# Shaping a minibinder against a DUF7674 protein

The target is a DUF7674 domain-containing protein from the Chryseobacterium group, possibly a single domain of it. The site is a largely helical surface mixing aromatic, aliphatic and polar side chains.

Target sequence: MNYKEAVSEIIKVIPQSKKDFSETYISNNPYMVINTFLRYIKKSIQENNNEVIQQYFQKMNDLYEKGDAALKNAVENVFIYSLDSLTFSCKAVRRQEIFSMLSLSLNKKYLHQVYKSGL

Starting minibinder: SEEIKKELKKLKEQLREILKEIKKGNIKNFFELFVKFLKVYQEYSRILIKYDIQDPEVEELEEKGEEAIHKHGKKVYKKEQ

Computed backbone of the complex, before any changes:
Amino acid sequence: MNYKEAVSEIIKVIPQSKKDFSETYISNNPYMVINTFLRYIKKSIQENNNEVIQQYFQKMNDLYEKGDAALKNAVENVFIYSLDSLTFSCKAVRRQEIFSMLSLSLNKKYLHQVYKSGL
Amino acid sequence: SEEIKKELKKLKEQLREILKEIKKGNIKNFFELFVKFLKVYQEYSRILIKYDIQDPEVEELEEKGEEAIHKHGKKVYKKEQ
């Protein structure tokens, strides 16, 4: 799966994102594609809509698992490095609940990053 | 603690410096700077979460990062065409 196919997959779960991806500077860059998806994830967390959050995390898990090298790199560098900021306003129990929606592969990437940083 | 306050000040200075570099509009390193901003912002956020620190600048820096990425990302894309 390349990042253009990822745009199609994101629009399937977030039809209103089609307008964002009509901007070619967004849709032609895997980092901007994942960053745009993150804005919708952040909004779903702020709205406390658990079903939507799970649906979006499942889609992100699928993008990572099926993604080519460029798409996997974008998920690792954009999504994983944004997880703390995405959940910043959440209480500890809620933050753990959201983190439990990560696939094993993505959870391992996050933990590796935390372990390496020493924080 | 004083050590944590010093580390937070350092990270915020790094974030502002990265934003300044992004605003210069250098095509060659724009996405490298974008990823660097996210990495430093994650460290900053993690410290705030770990020590339960309320920092009013956290939302400001996030908003400025998002604005810079879109404003200057448009310029980078235009020049690559």
């Amino acid at each position: 799966m390349n990042y253009k196919e990822a745009v199609s997959e994101i629009i399937k779960v977030i039809p209103q994102s089609k307008k964002d991806f009509s901007e070619t500077y967004i849709s032609n860059n895997p980092y901007m594609v994942i960053n745009t998806f993150l804005r919708y994830i952040k909004k779903s967390i702020q709205e406390n809509n658990n079903e939507v959050i799970q649906q979006y995390f499942q889609k992100m898990n699928d993008l990572y698992e099926k993604g080519d090298a460029a798409l996997k790199n974008a998920v690792e560098n954009v999504f994983i490095y944004s997880l703390d900021s995405l959940t910043f306003s959440c209480k500890a129990v809620r933050r753990q609940e959201i983190f439990s929606m990560l696939s094993l592969s993505l959870n391992k990437k996050y933990l590796h990053q935390v372990y390496k940083s020493g924080l | 603690s004083e050590e944590i306050k010093k580390e937070l000040k350092k990270l915020k200075e790094q974030l502002r410096e990265i934003l300044k570099e992004i605003k210069k509009g250098n095509i060659k390193n724009f996405f490298e700077l974008f990823v660097k901003f996210l990495k430093v912002y994650q460290e900053y956020s993690r410290i705030l979460i770990k020590y339960d620190i309320q920092d009013p600048e956290v939302e400001e820096l996030e908003e400025k990062g998002e604005e810079a990425i879109h404003k200057h990302g448009k310029k980078v894309y235009k020049k690559e065409q």

The 81-residue binder meets the target with its second and third helices. Each step makes one or more replacements in the baseline, the best design so far. All structures and binding outcomes here are computed predictions, with no affinity measurements behind them. Residues belong to the binder unless identified as the target's.

## The middle of helix 2

Which direction does predicted binding move with L38Q? Sharply downward. L38 packs against target V78, whereas glutamine only grazes target N35 and S82. Nearby Q42 also loses its hydrogen bond to the backbone of target L83 and its packing on target D84. A polar amide is probably a poor substitute for leucine against this nonpolar patch.

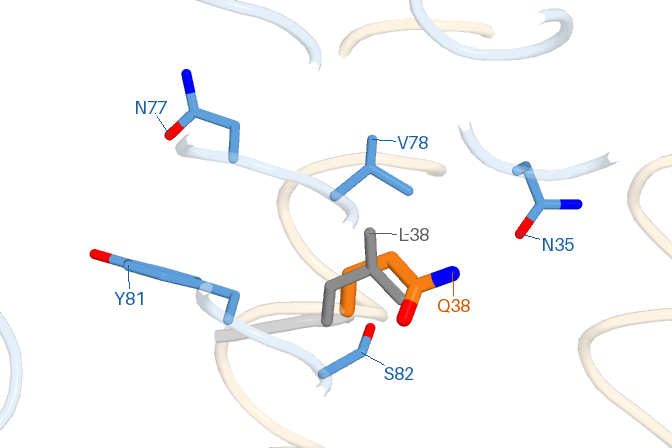
L38Q near target N35, V78 and S82, with the old side chain gray, the new one orange and target residues blue. The close-ups each come from a single predicted structure, whose polar contacts are dashed; the description keeps to bonds found in a majority of the models.

Does predicted binding survive L38A+E43Q+K74R intact? No, it weakens. Q43 gains packing on target L119, and R74, on helix 3, adds a hydrogen bond to target Y25. But alanine touches target Y81 instead of V78, and Q42 loses the same contacts as before. Shortening L38 is a plausible cause, though this step cannot isolate it.

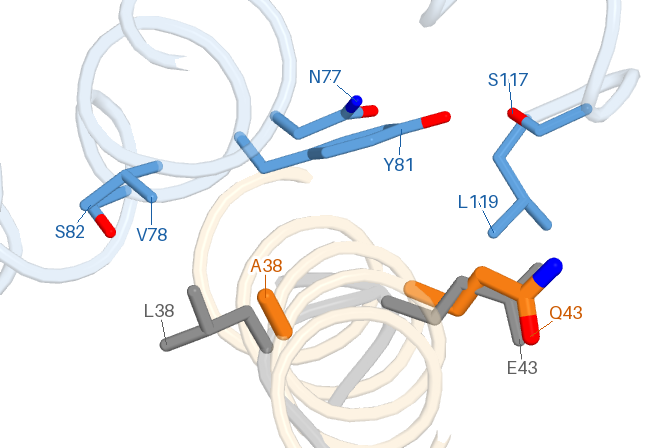
L38A and E43Q near target V78, Y81 and L119.

Does F31N+L38A+Q42R disrupt the modelled association with the target? Yes, it does. N31 hydrogen-bonds to target N29 and keeps packing on target Y31. R42 trades glutamine's hydrogen bonds to the backbone of target I80, L83 and D84 for bonds to target Q113. A38 again misses target V78, and the new polar contacts apparently do not make up for the losses.

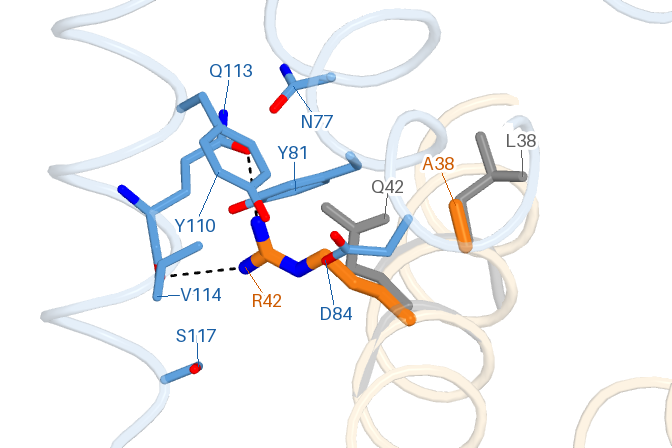
Q42R and L38A near target Y81, D84 and Q113.

## The end of helix 3

Imagine a binder that differs from the baseline only by K79M. How would its affinity compare? It is predicted to be higher, so K79M is carried forward. Neither lysine nor methionine touches the target steadily from this position near the binder's tail, which leaves the gain unexplained by contacts.

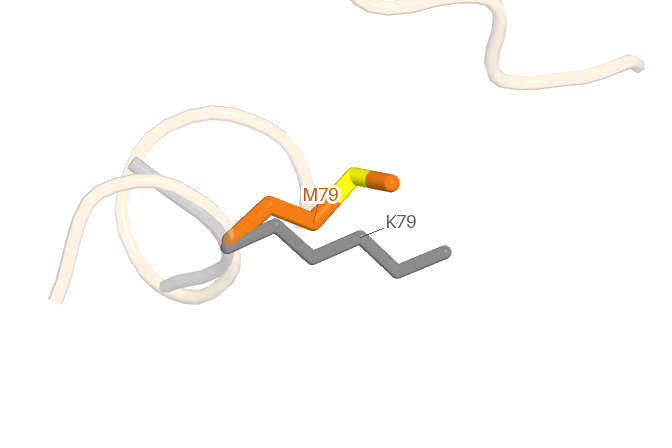
K79M, with no target residue close enough to be drawn.

## The surface around target Y31 and V78

What does V35N do to the predicted interaction? It loosens it greatly. V35, on helix 2, packs on target Y31 and N77, but with asparagine the model cannot place the binder reliably. A likely reason is that valine offers the tyrosine ring a compact nonpolar surface, while a buried amide needs hydrogen-bond partners.

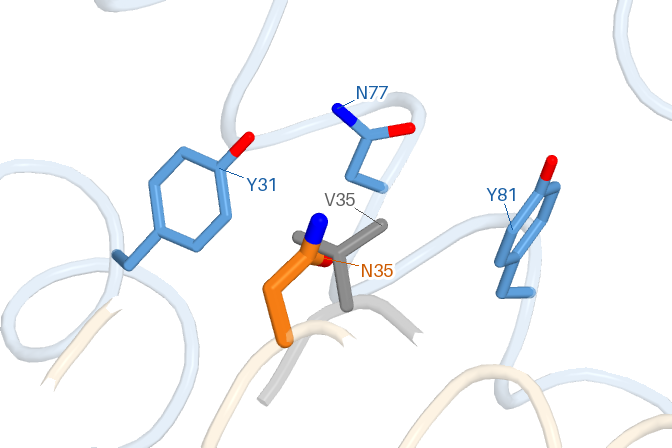
V35N near target Y31, N77 and Y81.

Which way does predicted binding move with L38V+G73Y+K74I? Far downward, again without a trustworthy binding pose. In the baseline, L38 meets target V78, while on helix 3 G73 skims target Y25 and K74 rests against it. Valine may be too short, or tyrosine too bulky for a glycine's place, but the effects cannot be separated.

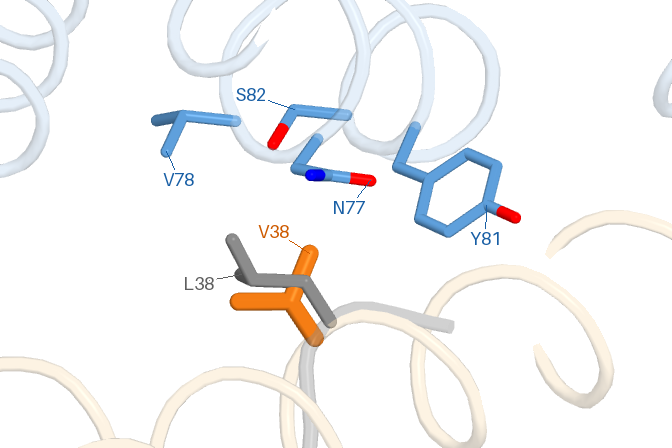
L38V near target V78, Y81 and S82.

## The edge of helix 2 and the preceding loop

Does predicted binding come through E43K intact? Yes, and it improves, so E43K joins the baseline. Glutamate in the current model packs on target L119, and so does lysine. Since the contact is unchanged, the reversal of charge may be responsible, although no new salt bridge appears to support that idea.

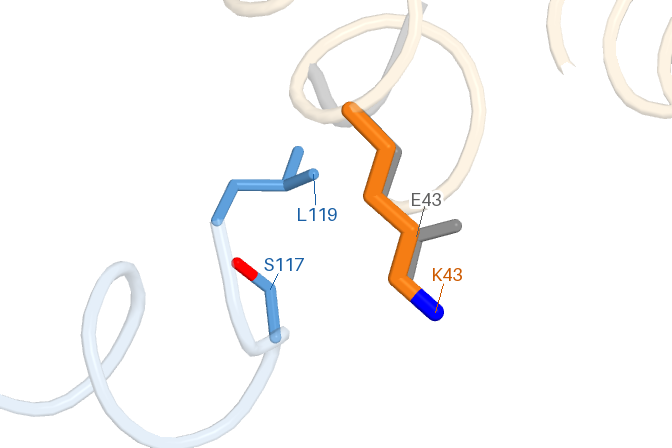
E43K near target S117 and L119.

Does G25A disrupt the predicted association? Yes, association suffers. Position 25 lies in the loop between helices 1 and 2, and neither residue makes lasting contact with the target. Elsewhere, Y77 stops packing on target N28. Glycine permits backbone angles that alanine disfavors, so the cost may arise within the binder's own turn.

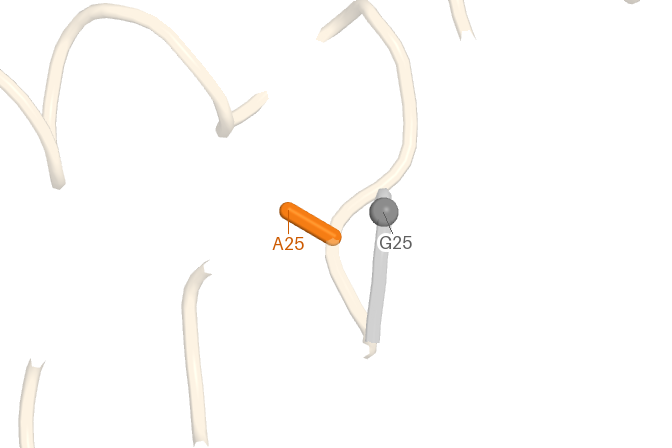
G25A, with no target residue near enough to be shown.

## Along the two contact helices

Suppose the baseline changes only by F34Y+R46K+L48I, all on helix 2. How would its affinity compare? It is predicted to be much lower. Y34 still packs on target Y31 and V78, and now hydrogen-bonds to target N35. K46 retains arginine's salt bridge to target D84 and hydrogen bond to target Y110, and I48 still meets target F88. H70 loses contact with target I26, but such modest shifts hardly explain so large a drop.

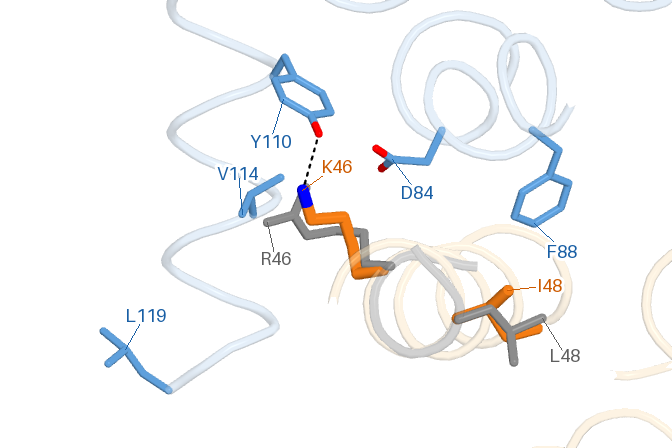
R46K and L48I near target D84, F88 and Y110.

What does L38Y+H70K do to the modelled interaction? It loosens it severely. Y38 keeps contact with target V78, reaches the target's own L38 and S82, and hydrogen-bonds to target N35. On helix 3, H70 hydrogen-bonds to target Y25 and packs on target Y25, I26 and M32, whereas lysine only brushes Y25 and M32. I69 also loses target M32. Either the missing histidine ring or crowding by tyrosine could be responsible.

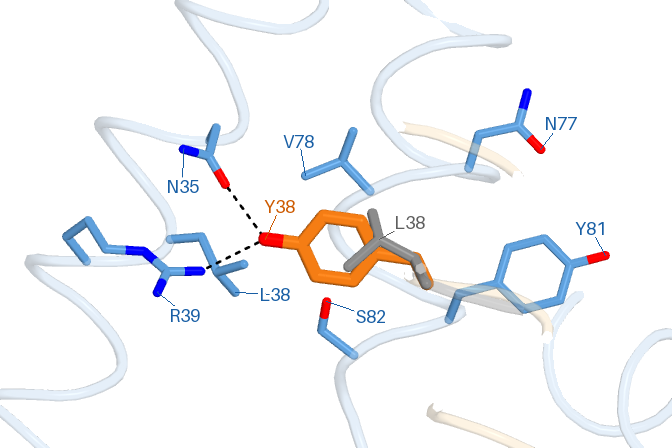
L38Y near target N35, L38, V78 and S82.

## The end of helix 2 and target F88

In which direction does L48Y+I49R move predicted binding? Steeply downward. Y48 stays against target F88. R49 gives up isoleucine's packing on that ring and hydrogen-bonds to the backbone of target T87, F88 and C90, bringing its positive charge close to target R95. Meanwhile V58 loses target F88, and distant H70 loses target Y25, suggesting that the binder sits differently.

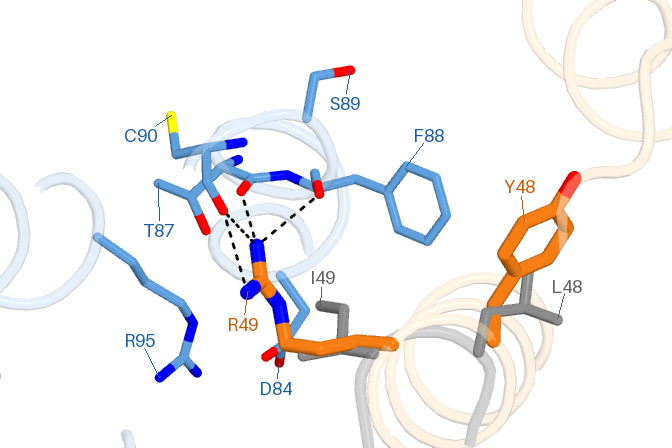
I49R and L48Y near target T87, F88, C90 and R95.

Does predicted binding survive I49R alone? Yes, essentially intact, and the baseline keeps isoleucine. Arginine again bonds to the backbone of target F88 and C90, perhaps offsetting lost packing and repulsion from target R95. The previous drop therefore points to L48Y, alone or in combination with I49R. Tyrosine may be too large beside target F88.

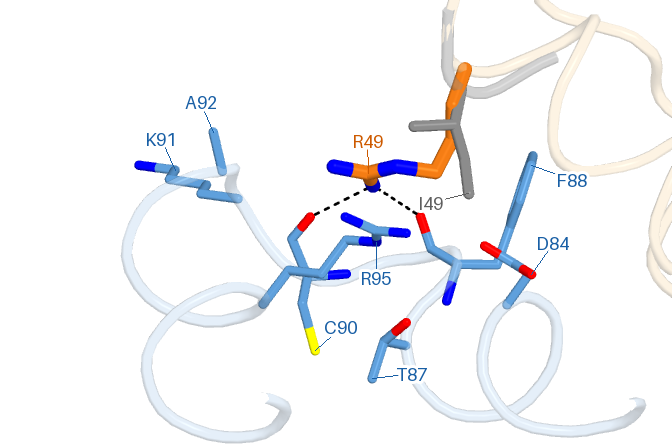
I49R near target F88, C90 and R95.

Is the predicted association disrupted by Q42R+I47V? Yes, it weakens. In the current baseline Q42 packs on target Y81 and hydrogen-bonds to target Q113. Arginine keeps both contacts and adds packing on target D84 and Q113. The shorter V47 loses isoleucine's contact with target L119, and I49 loses target R95. Q42R has now appeared in two weaker predictions, but never alone.

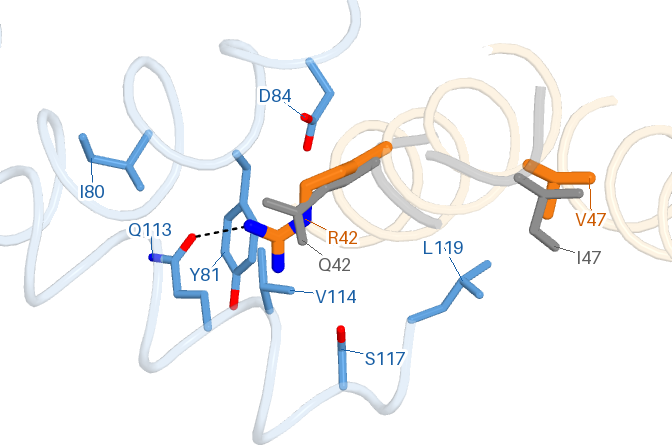
Q42R and I47V near target Y81, D84, Q113 and L119.

Imagine that L48P is the only difference from the baseline. How would affinity compare? It is expected to be far lower. Proline still touches target F88, yet distant contacts disappear: F31 with target M32, and H70 with target I26. Proline lacks the backbone NH that a helix uses for hydrogen bonding, so it probably distorts the end of helix 2.

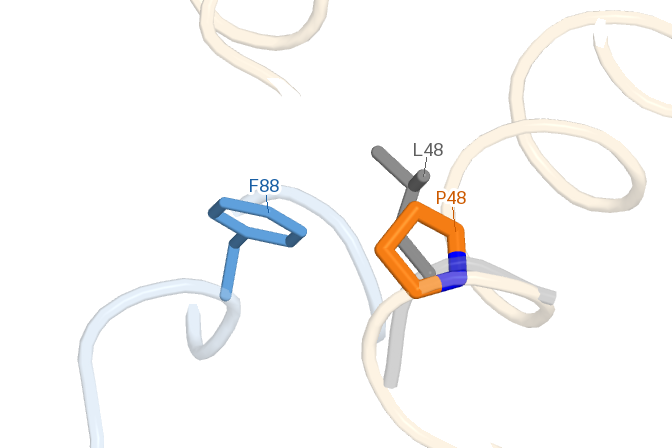
L48P near target F88.

## The target's serines and tyrosines

What does I4V+Y41R+G73A do to the predicted interaction? It tightens it, and all three replacements are carried forward. R41 preserves tyrosine's packing on target S85 and adds hydrogen bonds to target S82 and S85, whose hydroxyls suit arginine's donor groups. Where G73 scarcely reaches target Y25, alanine packs on both target Y25 and M32. Position 4, on helix 1, stays clear of the target. The new contacts at 41 and 73 are plausible contributors, but neither is tested separately.

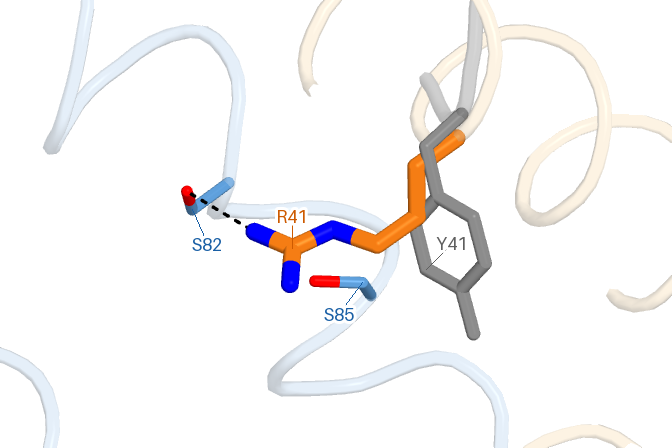
Y41R near target S82 and S85.

Which direction does predicted binding take with F31S+L61I? Upward, and both replacements are kept. F31, early in helix 2, packs on target N29 and Y31, and serine retains only the latter contact. Position 61, on helix 3, has no stable target contact before or after, and E66 loses its salt bridge to target R39. The contacts do not explain the gain, but a ring at 31 appears dispensable here.

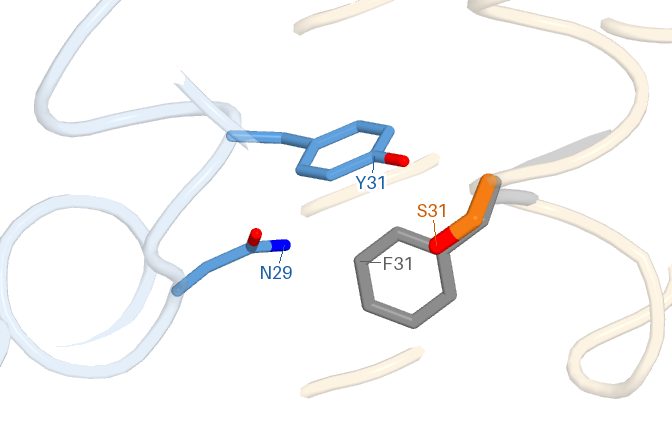
F31S near target N29 and Y31.

## What this target wants from a binder

The best design carries I4V+F31S+Y41R+E43K+L61I+G73A+K79M. Its interface is modelled with confidence, and its predicted binding is far better than that of the starting design.

Final sequence: SEEVKKELKKLKEQLREILKEIKKGNIKNFSELFVKFLKVRQKYSRILIKYDIQDPEVEEIEEKGEEAIHKHAKKVYKMEQ

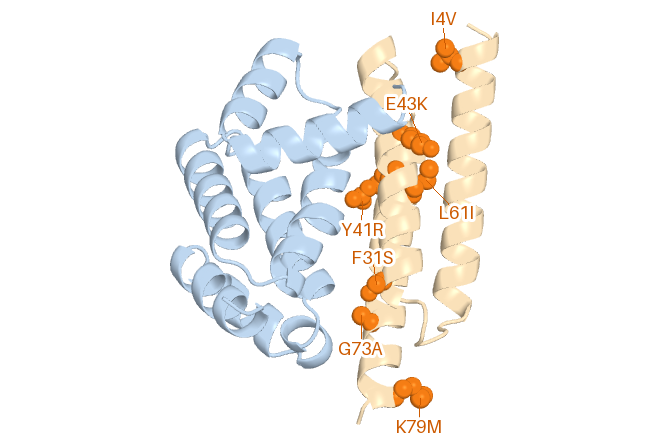
The whole final complex, with the target pale blue, the binder pale orange and side chains that differ from the start as orange spheres.

The predictions favor a nonpolar center on helix 2, with V35 against target Y31 and N77, and L38 against target V78. An amide at either position is costly. Smaller and larger residues at 38 also fare badly, though only in combinations. F34 adds to this patch, while position 31 can be small and polar.

Farther along, the favored design places R41 at target S82 and S85, Q42 at target Y81 and Q113, and R46 at target D84. Lysine is preferred to glutamate at 43. Against target F88 the predictions favor leucine at 48, where proline and probably tyrosine should be avoided, while 49 accepts isoleucine or arginine.

On helix 3, I69, H70, A73, K74 and Y77 cover the surface around target Y25 and M32, with a histidine ring at 70 and a small side chain at 73 in the favored arrangement. E62 forms a salt bridge with target K42, and E66 hydrogen-bonds to target N35. Away from the interface, the predictions favor glycine in the loop at 25 and methionine at 79. They give no support to adding hydrogen bonds at the expense of well-fitted packing or an intact helix.